# Fitting a nanobody to an acidic site on a YdhG-like protein

How can a binder cover nonpolar side chains when carboxylates sit right beside them? Burying a leucine or valine is favorable, but burying an acid strips away its water, and that cost needs repaying with a polar partner. The target here, a YdhG-like domain-containing protein from Cytophagales, poses this problem across a site made of helices and an acidic loop.

Target sequence: MYLSQIRVASLPPNIVGMKTLDNFYASLPDATQSCLLALRDLILAQSERLTPAWKWNTPFFDYKGRYLFYLSARHKKLDCPYIGVVNGNEFDHPALTLGNRAQIKIMFINPEEDLPVEQITEVLQLAMAQRDQPNSRT

Starting nanobody: EVQLVESGGGLVQTGDSLRLSCAASGSNLVFYAMAWFRQAPGKQRELVARVRAHGPPEYADFAKVRFTISRDTAKQTVYLQMSSLRPEDTAVYYCAVRASGEDYWGQGTQVTVSS

The predicted pose of the binder on its target:
């Protein structure tokens, strides 16, 4: 069987290479999909310099060509979505948690609640502002 | 500044349908929950329906069957489709959003349902 075997090897490379960010979102359960699509749109709305990317089987967001944010549908322990902030250790915000990570902080999102738009926006803007500082390496 | 303008109200008869519109301007509100409230003479303002950035809309019990809230994100417009209207639906209908800790309200649109 089948879709894969009707010539997965014979499919144009573009179709396999375009197994993509859209397919990730489309494959999620309805409530999680709705939440993550809203988060994606909110992130992209913050700056024209943010662009979606697909990295490590994860939806990432590049800021000025360097990855900065990502979305996870499910935290392994808390079973809820979160936003990853790649250089989150470079600033503080009450909604961000470092945990056992060296640099990445995450913000948990309750998919049963309205998005905390102000808190999310604050986090995203701080991260971009930190990235915009001259000589920021960390 | 956030501005909300309701339209589509009017005088109708029992059993009629109406579609209310709420046009939003002054900010990008697609990420916020937006709601319809109503206030009948001598009564407190009450939630009718709420559309959210994600997940299903929320309805008051009296609205669950007869009313549908929807959003056109491209137009920044929220709709309330009301069907099988009854005299007790007579009220001023308000569109609302809470953004940045502030509540924003439209001026309201009158719906009057005659028997």
């Amino acid at each position: 069987m089948y879709l894969s075997q009707i010539r997965v090897a014979s499919l144009p490379p573009n179709i396999v290479g375009m197994k993509t960010l859209d397919n990730f979102y489309a494959s999620l359960p309805d409530a999680t999909q709705s939440c993550l699509l809203a988060l994606r749109d909110l992130i992209l709305a913050q700056s024209e310099r943010l662009t979606p990317a697909w990295k490590w089987n994860t939806p990432f967001f590049d800021y000025k060509g360097r990855y900065l944010f990502y979305l996870s549908a499910r935290h392994k322990k808390l079973d809820c979505p979160y936003i990853g902030v790649v250089n989150g250790n470079e600033f503080d915000h009450p909604a961000l948690t470092l945990g056992n990570r060296a640099q990445i902080k995450i913000m948990f999102i309750n998919p049963e609640e309205d998005l905390p738009v102000e808190q999310i926006t604050e986090v995203l803007q701080l991260a971009m502002a930190q990235r915009d500082q001259p000589n920021s390496r960390t | 500044e956030v501005q909300l303008v309701e339209s589509g109200g009017g005088l109708v008869q029992t059993g009629d349908s109406l579609r209310l519109s709420c046009a939003a301007s002054g900010s990008n509100l697609v990420f916020y929950a937006m709601a319809w409230f109503r206030q009948a003479p001598g009564k407190q303002r009450e939630l009718v329906a709420r559309v959210r950035a994600h997940g299903p809309p929320e309805y008051a019990d009296f609205a669950k069957v007869r009313f549908t809230i929807s959003r056109d994100t491209a137009k920044q417009t929220v709709y309330l489709q009301m069907s099988s209207l009854r005299p007790e639906d007579t009220a001023v209908y308000y569109c609302a959003v809470r953004a940045s800790g502030e509540d924003y309200w439209g001026q309201g649109t009158q719906v009057t349902v005659s028997s």

Every structure and outcome below is computed, and nothing has been measured. Residues are numbered sequentially along each chain, without an antibody numbering scheme. Each mutant makes one substitution in the running best, which is initially the starting nanobody.

## CDR2 and the acidic loop

What happens on changing the binder's histidine 54 to valine? His54 rests against the target's Ser34, Cys35, Pro111 and Leu115 and hydrogen-bonds to the backbone of Glu113.

The mutant ranks far lower, with no reliable binding pose predicted. Valine is shorter and its side chain cannot hydrogen-bond, so it probably neither fills the space nor holds the loop.

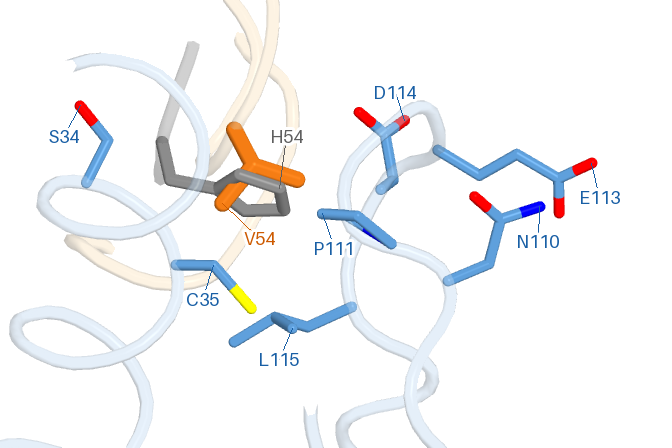
Histidine 54 to valine near the target's Ser34, Cys35, Pro111, Glu113 and Leu115, with the old side chain gray, the new one orange and target residues blue. These views use one predicted model apiece and draw its polar contacts as dashes; the description keeps to bonds found in a majority of the models.

How does the binder fare with arginine 52 to histidine? Arg52 lies against the target's Asp114.

This mutant outperforms the start in silico and becomes the running best. His52 keeps the contact and adds a hydrogen bond to Asp114, while binder Tyr32 reaches target Glu118 and binder His54 reaches target Ala38. The compact ring may present a donor to the acid more precisely than a long, flexible arginine.

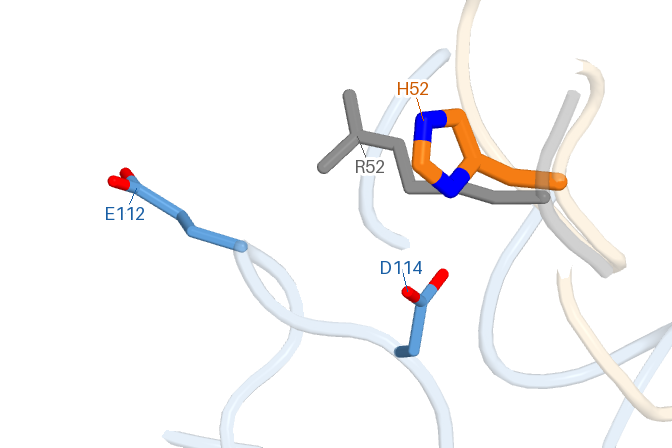
Arginine 52 to histidine, beside the target's Glu112 and Asp114.

What follows from histidine 54 to tyrosine? The binder's His54 now touches target Ala38 as well as Ser34, Cys35, Pro111 and Leu115, and still bonds to the Glu113 backbone.

The ranking drops sharply, and the model cannot settle on a complex. Tyrosine is longer and puts its donor elsewhere. Together with valine, it suggests that this pocket selects for both histidine's size and its bonding geometry.

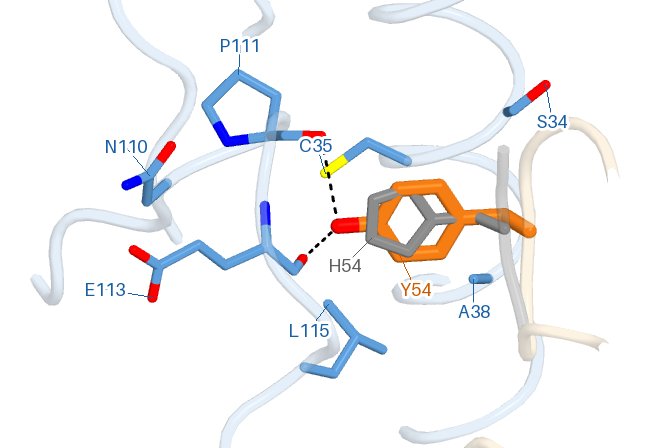
Histidine 54 to tyrosine, among the target's Ser34, Cys35, Ala38, Pro111, Glu113 and Leu115.

## The helical face and Glu118

Where does phenylalanine 31 to tyrosine leave the design? This CDR1 ring sits on the target's Asp41, Leu42 and Ala45.

It underperforms badly in silico, yielding no dependable pose. The only addition is a hydroxyl, which may crowd the helix or be buried without a partner.

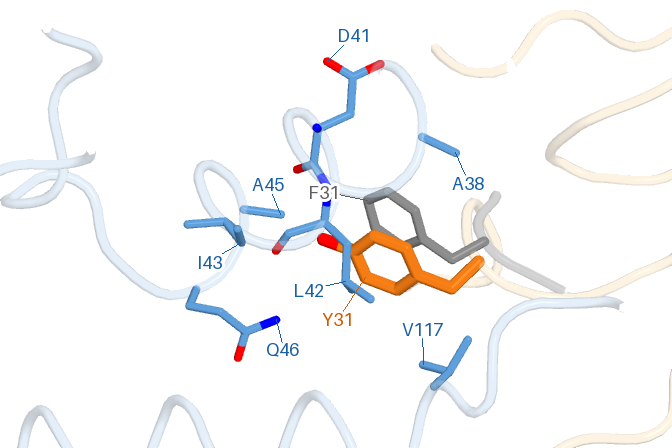
Phenylalanine 31 to tyrosine, overlaid on the earlier pose near the target's Asp41, Leu42, Ala45 and Val117.

What is the effect of serine 100 to lysine, in CDR3? Ser100 touches the target's Glu118 and hydrogen-bonds to it through both backbone and side chain.

The two designs rank about level, so serine stays. Lys100 keeps the backbone bond and the packing, but loses the side-chain bond and forms no salt bridge. The backbone seems to supply what matters here.

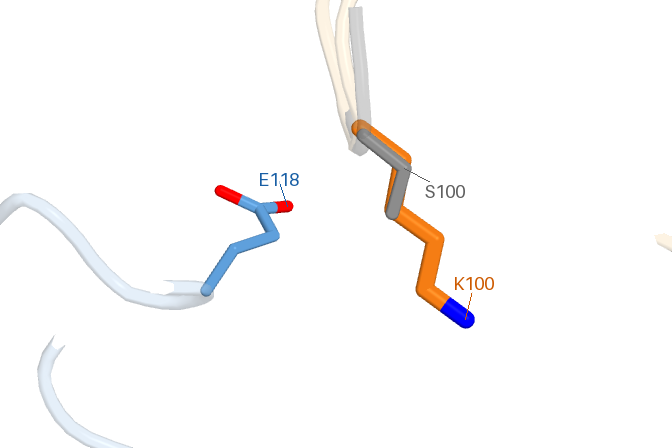
Serine 100 to lysine, next to the target's Glu118.

How does alanine 53 to tryptophan turn out? This CDR2 alanine only grazes the target's Ala38.

The mutant falls far below the running best, and its placement on the target is uncertain. Slight contact need not mean spare room: the bulky indole probably collides with the helix or distorts CDR2.

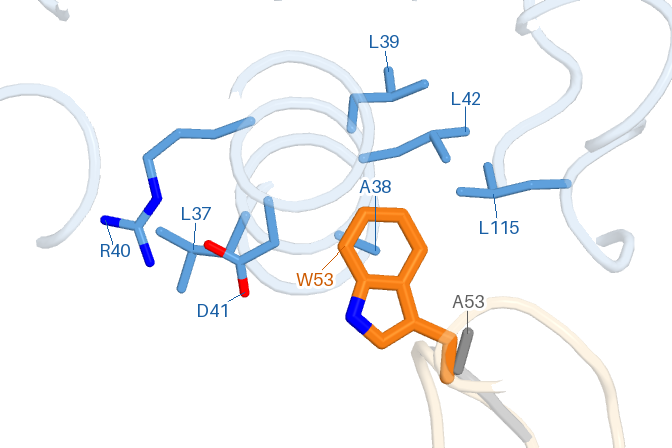
Alanine 53 to tryptophan, overlaid on the earlier pose near the target's Ala38, Asp41, Leu42 and Leu115.

What comes of alanine 99 to arginine? The binder's Ala99 makes only marginal contact with target Glu118.

The mutant ranks higher and takes over as the running best. Arg99 forms a salt bridge with Glu118, a plausible source of the gain, although other contacts shift too. Binder Asn28 now touches target Leu42 and hydrogen-bonds to Gln46 and Thr121. Meanwhile, the bonds to Glu118 from binder Tyr32 and the Ser100 backbone disappear, as does the contact of His54 with target Ala38.

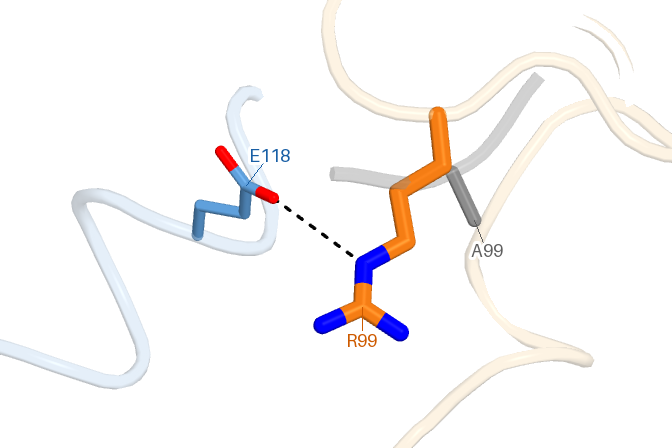
Alanine 99 to arginine, beside the target's Glu118.

How does arginine 99 to lysine compare? The binder's Arg99 is paired with target Glu118.

Lysine underperforms arginine in silico. It scarcely reaches Glu118, and binder Asn28 loses its new contacts, though Tyr32 and the Ser100 backbone regain their bonds to the acid. Positive charge alone appears insufficient, perhaps because the pairing needs arginine's longer reach and broad guanidinium group.

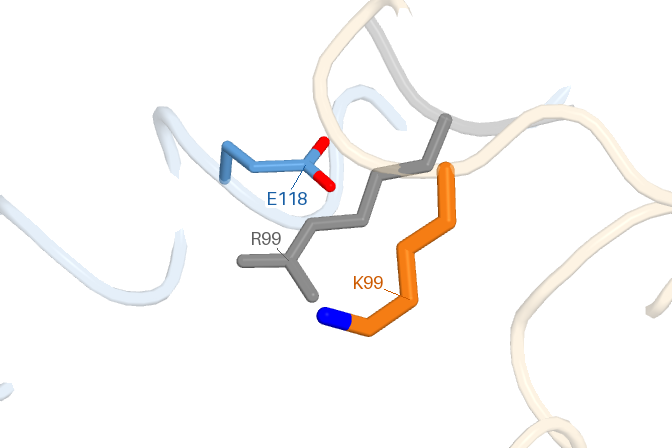
Arginine 99 to lysine, with the target's Glu118.

## CDR1 around Val117

What does tyrosine 32 to histidine do? The binder's Tyr32 leans on target Val117.

The mutant ranks lower. His32 still touches Val117, so the contacts do not explain the decline. A smaller, more polar ring may simply cover the valine less well.

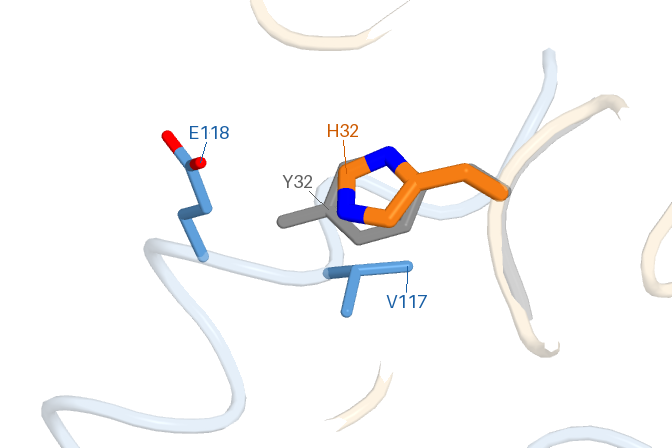
Tyrosine 32 to histidine, near the target's Val117 and Glu118.

What results from phenylalanine 31 to leucine? In the running best, Phe31 spans the target's Asp41, Leu42, Ala45 and Val117.

Leucine ranks much lower, and no trustworthy complex emerges. It is nonpolar but lacks a broad, flat face. Given the tyrosine result as well, this spot seems to suit a ring with no polar tip.

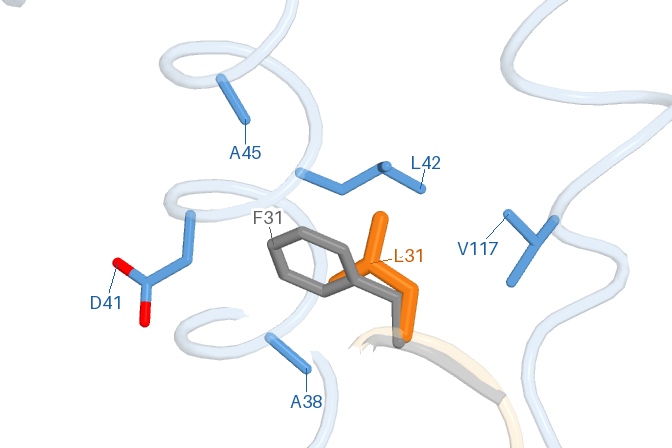
Phenylalanine 31 to leucine, overlaid on the earlier pose beside the target's Asp41, Leu42, Ala45 and Val117.

How does the design respond to tyrosine 32 to arginine? Tyr32 contacts the target's Val117, with Glu118 next door.

The mutant underperforms by a wide margin in silico and has no well-defined pose. Despite the nearby acid, a flexible, charged chain is probably a poor cover for valine. Both replacements at this position point to the value of tyrosine's large ring.

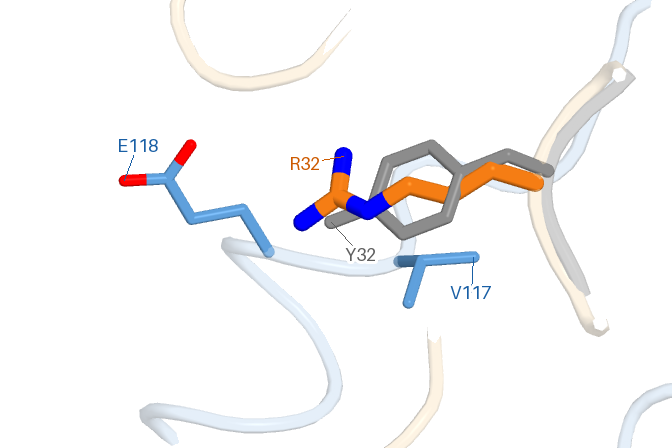
Tyrosine 32 to arginine, by the target's Val117 and Glu118.

## The loop edge and the neighboring helices

What happens with glycine 55 to leucine? The backbone of this CDR2 glycine hydrogen-bonds to the target's Ser34.

Leucine ranks higher, giving a new running best. The Ser34 bond goes, and Leu55 lies along the target's Glu112, Glu113 and Asp114. Acidic residues have nonpolar carbons too, and covering them may explain the gain. Elsewhere, binder Tyr32 and the Ser100 backbone bond to Glu118 again and Ser100 nestles against it, while Asn28 loses its contacts with target Leu42, Gln46 and Thr121.

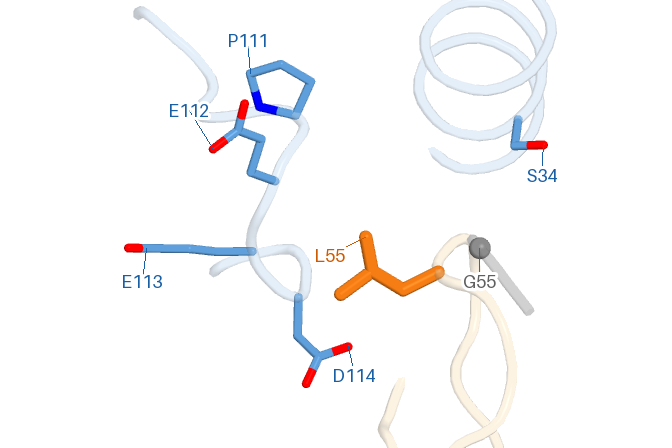
Glycine 55 to leucine, with the target's Ser34 and loop residues Pro111 to Asp114.

What about phenylalanine 31 to isoleucine? The binder's Phe31 still covers target Asp41, Leu42, Ala45 and Val117.

A steep fall in rank follows, with no credible docking predicted. Isoleucine, like leucine, offers hydrophobicity in a different shape, strengthening the inference that this surface selects phenylalanine's flat ring.

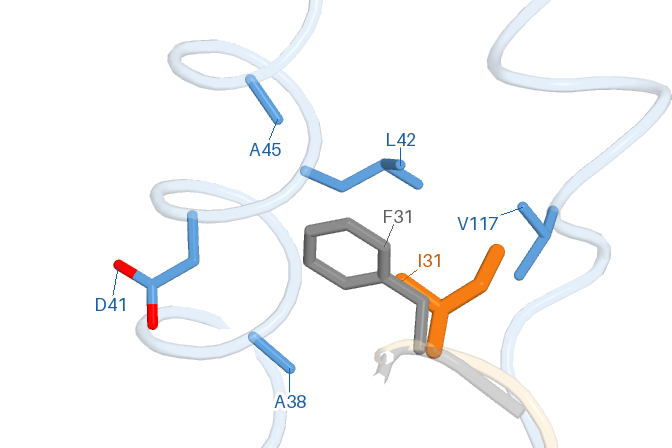
Phenylalanine 31 to isoleucine, overlaid on the earlier pose near the target's Asp41, Leu42, Ala45 and Val117.

How does leucine 55 to glutamate fare? The binder's Leu55 rests along target Glu112, Glu113 and Asp114.

The mutant ranks far lower, and the prediction finds no convincing arrangement. A carboxylate beside this run of acids is likely repelled, a penalty that neither glycine nor leucine pays.

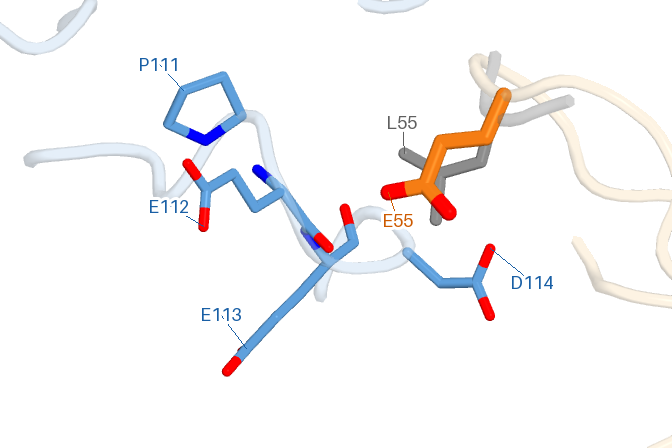
Leucine 55 to glutamate, overlaid on the earlier pose alongside the target's Pro111, Glu112, Glu113 and Asp114.

## Glu118 and the Leu42 patch

What follows from serine 100 to aspartate? The binder's Ser100 sits against target Glu118, bonding through backbone and side chain.

The ranking is essentially unchanged, and serine is retained. Asp100 keeps the backbone bond and the packing but loses the side-chain bond and puts a like charge near Glu118. That either charge is tolerated suggests that the side chain has access to water.

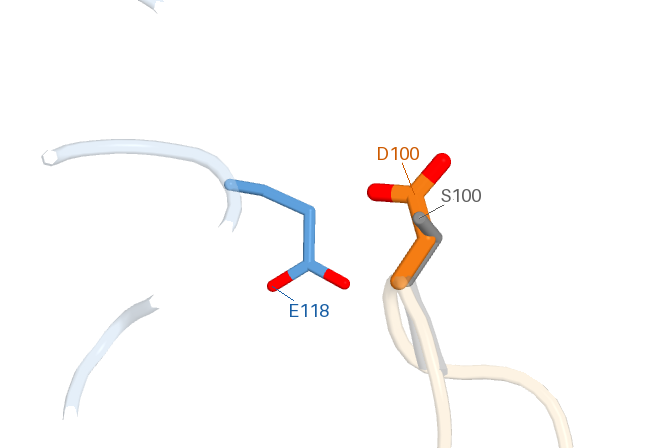
Serine 100 to aspartate, next to the target's Glu118.

And what of serine 100 to leucine? The serine being replaced has the same packing and hydrogen bonds with target Glu118.

This mutant underperforms the running best in silico. Leu100 preserves the backbone bond and the packing, as lysine and aspartate do, so the lost side-chain bond cannot by itself explain the drop. A wholly nonpolar group may be ill suited to a wet position beside a carboxylate.

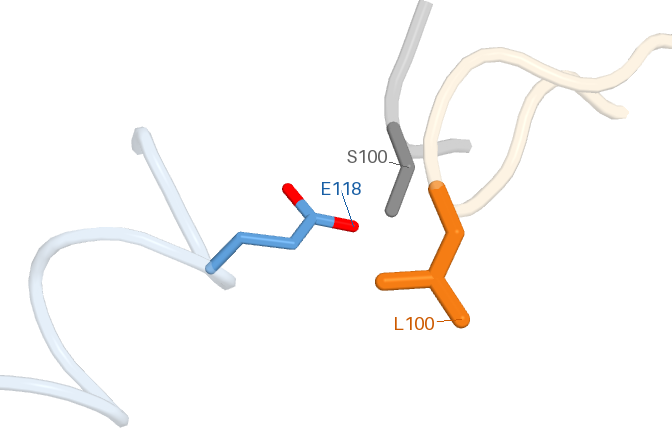
Serine 100 to leucine, beside the target's Glu118.

What is the effect of asparagine 28 to leucine? In the running best, this CDR1 asparagine has no consistent contact with the target.

The mutant ranks higher and is carried forward. Leu28 settles onto the target's Leu42 and Val117, although binder Ser100 no longer packs against Glu118. Leucine probably extends the hydrophobic contact around the patch that binder Phe31 occupies.

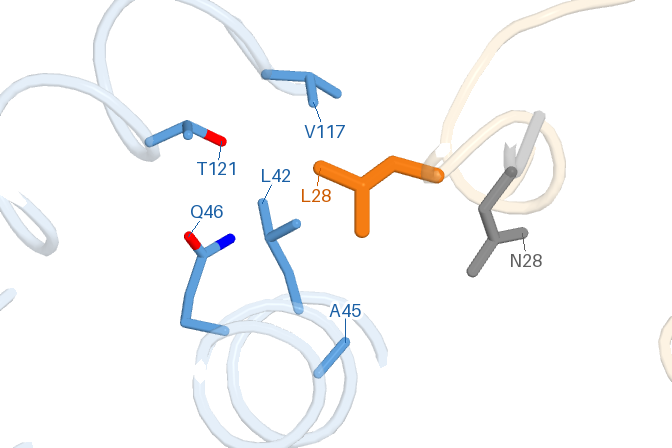
Asparagine 28 to leucine, near the target's Leu42, Ala45, Gln46, Val117 and Thr121.

How does leucine 28 to isoleucine compare? The binder's Leu28 touches target Leu42 and Val117.

Isoleucine ranks far below its isomer, leaving the pose unresolved. Lost contact alone seems an unlikely cause, since asparagine is tolerated without it. Branching next to the backbone, which asparagine and leucine both lack, may crowd the site or reshape CDR1.

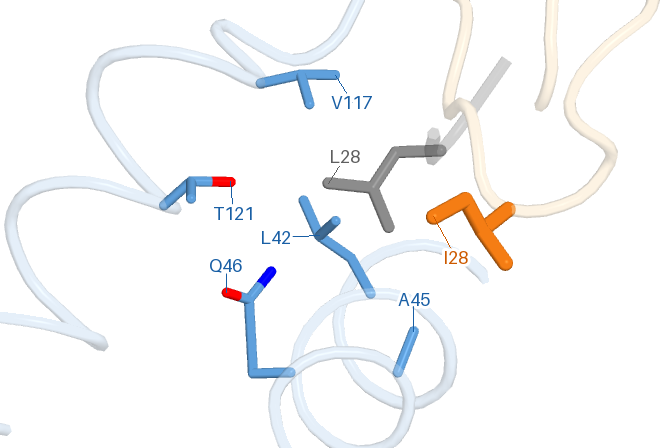
Leucine 28 to isoleucine, overlaid on the earlier pose by the target's Leu42, Ala45, Gln46, Val117 and Thr121.

## What this target wants from a binder

The best design overall combines arginine 52 to histidine, alanine 99 to arginine, glycine 55 to leucine and asparagine 28 to leucine. It ranks far higher than the start, and its interface is predicted with confidence.

Final nanobody: EVQLVESGGGLVQTGDSLRLSCAASGSLLVFYAMAWFRQAPGKQRELVARVHAHLPPEYADFAKVRFTISRDTAKQTVYLQMSSLRPEDTAVYYCAVRRSGEDYWGQGTQVTVSS

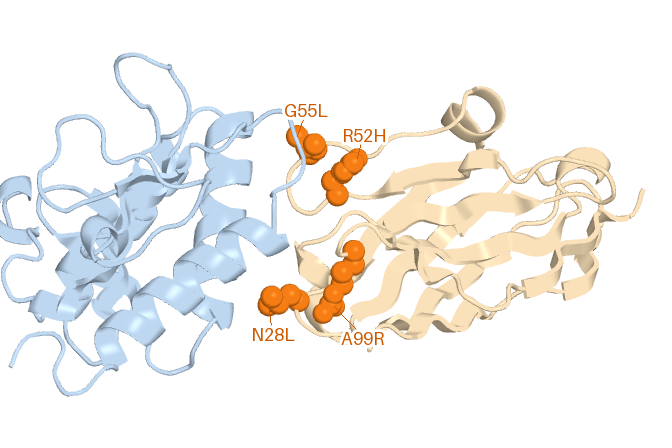
The final complex, with the target pale blue, the binder pale orange and side chains that differ from the start shown as orange spheres.

On the helices, the predictions favor nonpolar surfaces of particular shapes: binder Phe31 over target Asp41, Leu42 and Ala45, and binder Leu28 over target Leu42 and Val117. Binder Tyr32 both covers Val117 and hydrogen-bonds to Glu118.

Along the acidic loop, they favor compact donors and an uncharged cover. Binder His52 bonds to target Asp114, His54 fills the pocket by Cys35, Pro111 and Leu115 while bonding to the Glu113 backbone, and Leu55 lies along Glu112 to Asp114.

In CDR3, position 100 holds target Glu118 through its backbone and accepts the polar and charged side chains tried. Arginine is preferred to alanine or lysine at 99, although its salt bridge is not among the final model's contacts, so its role there is uncertain.

The predictions argue against replacing binder Phe31, Tyr32 or His54, and against great bulk at 53, an acid at 55, leucine at 100 and isoleucine at 28. Overall, they favor close shape matching and well-placed hydrogen bonds over simply adding positive charge to face an acidic target.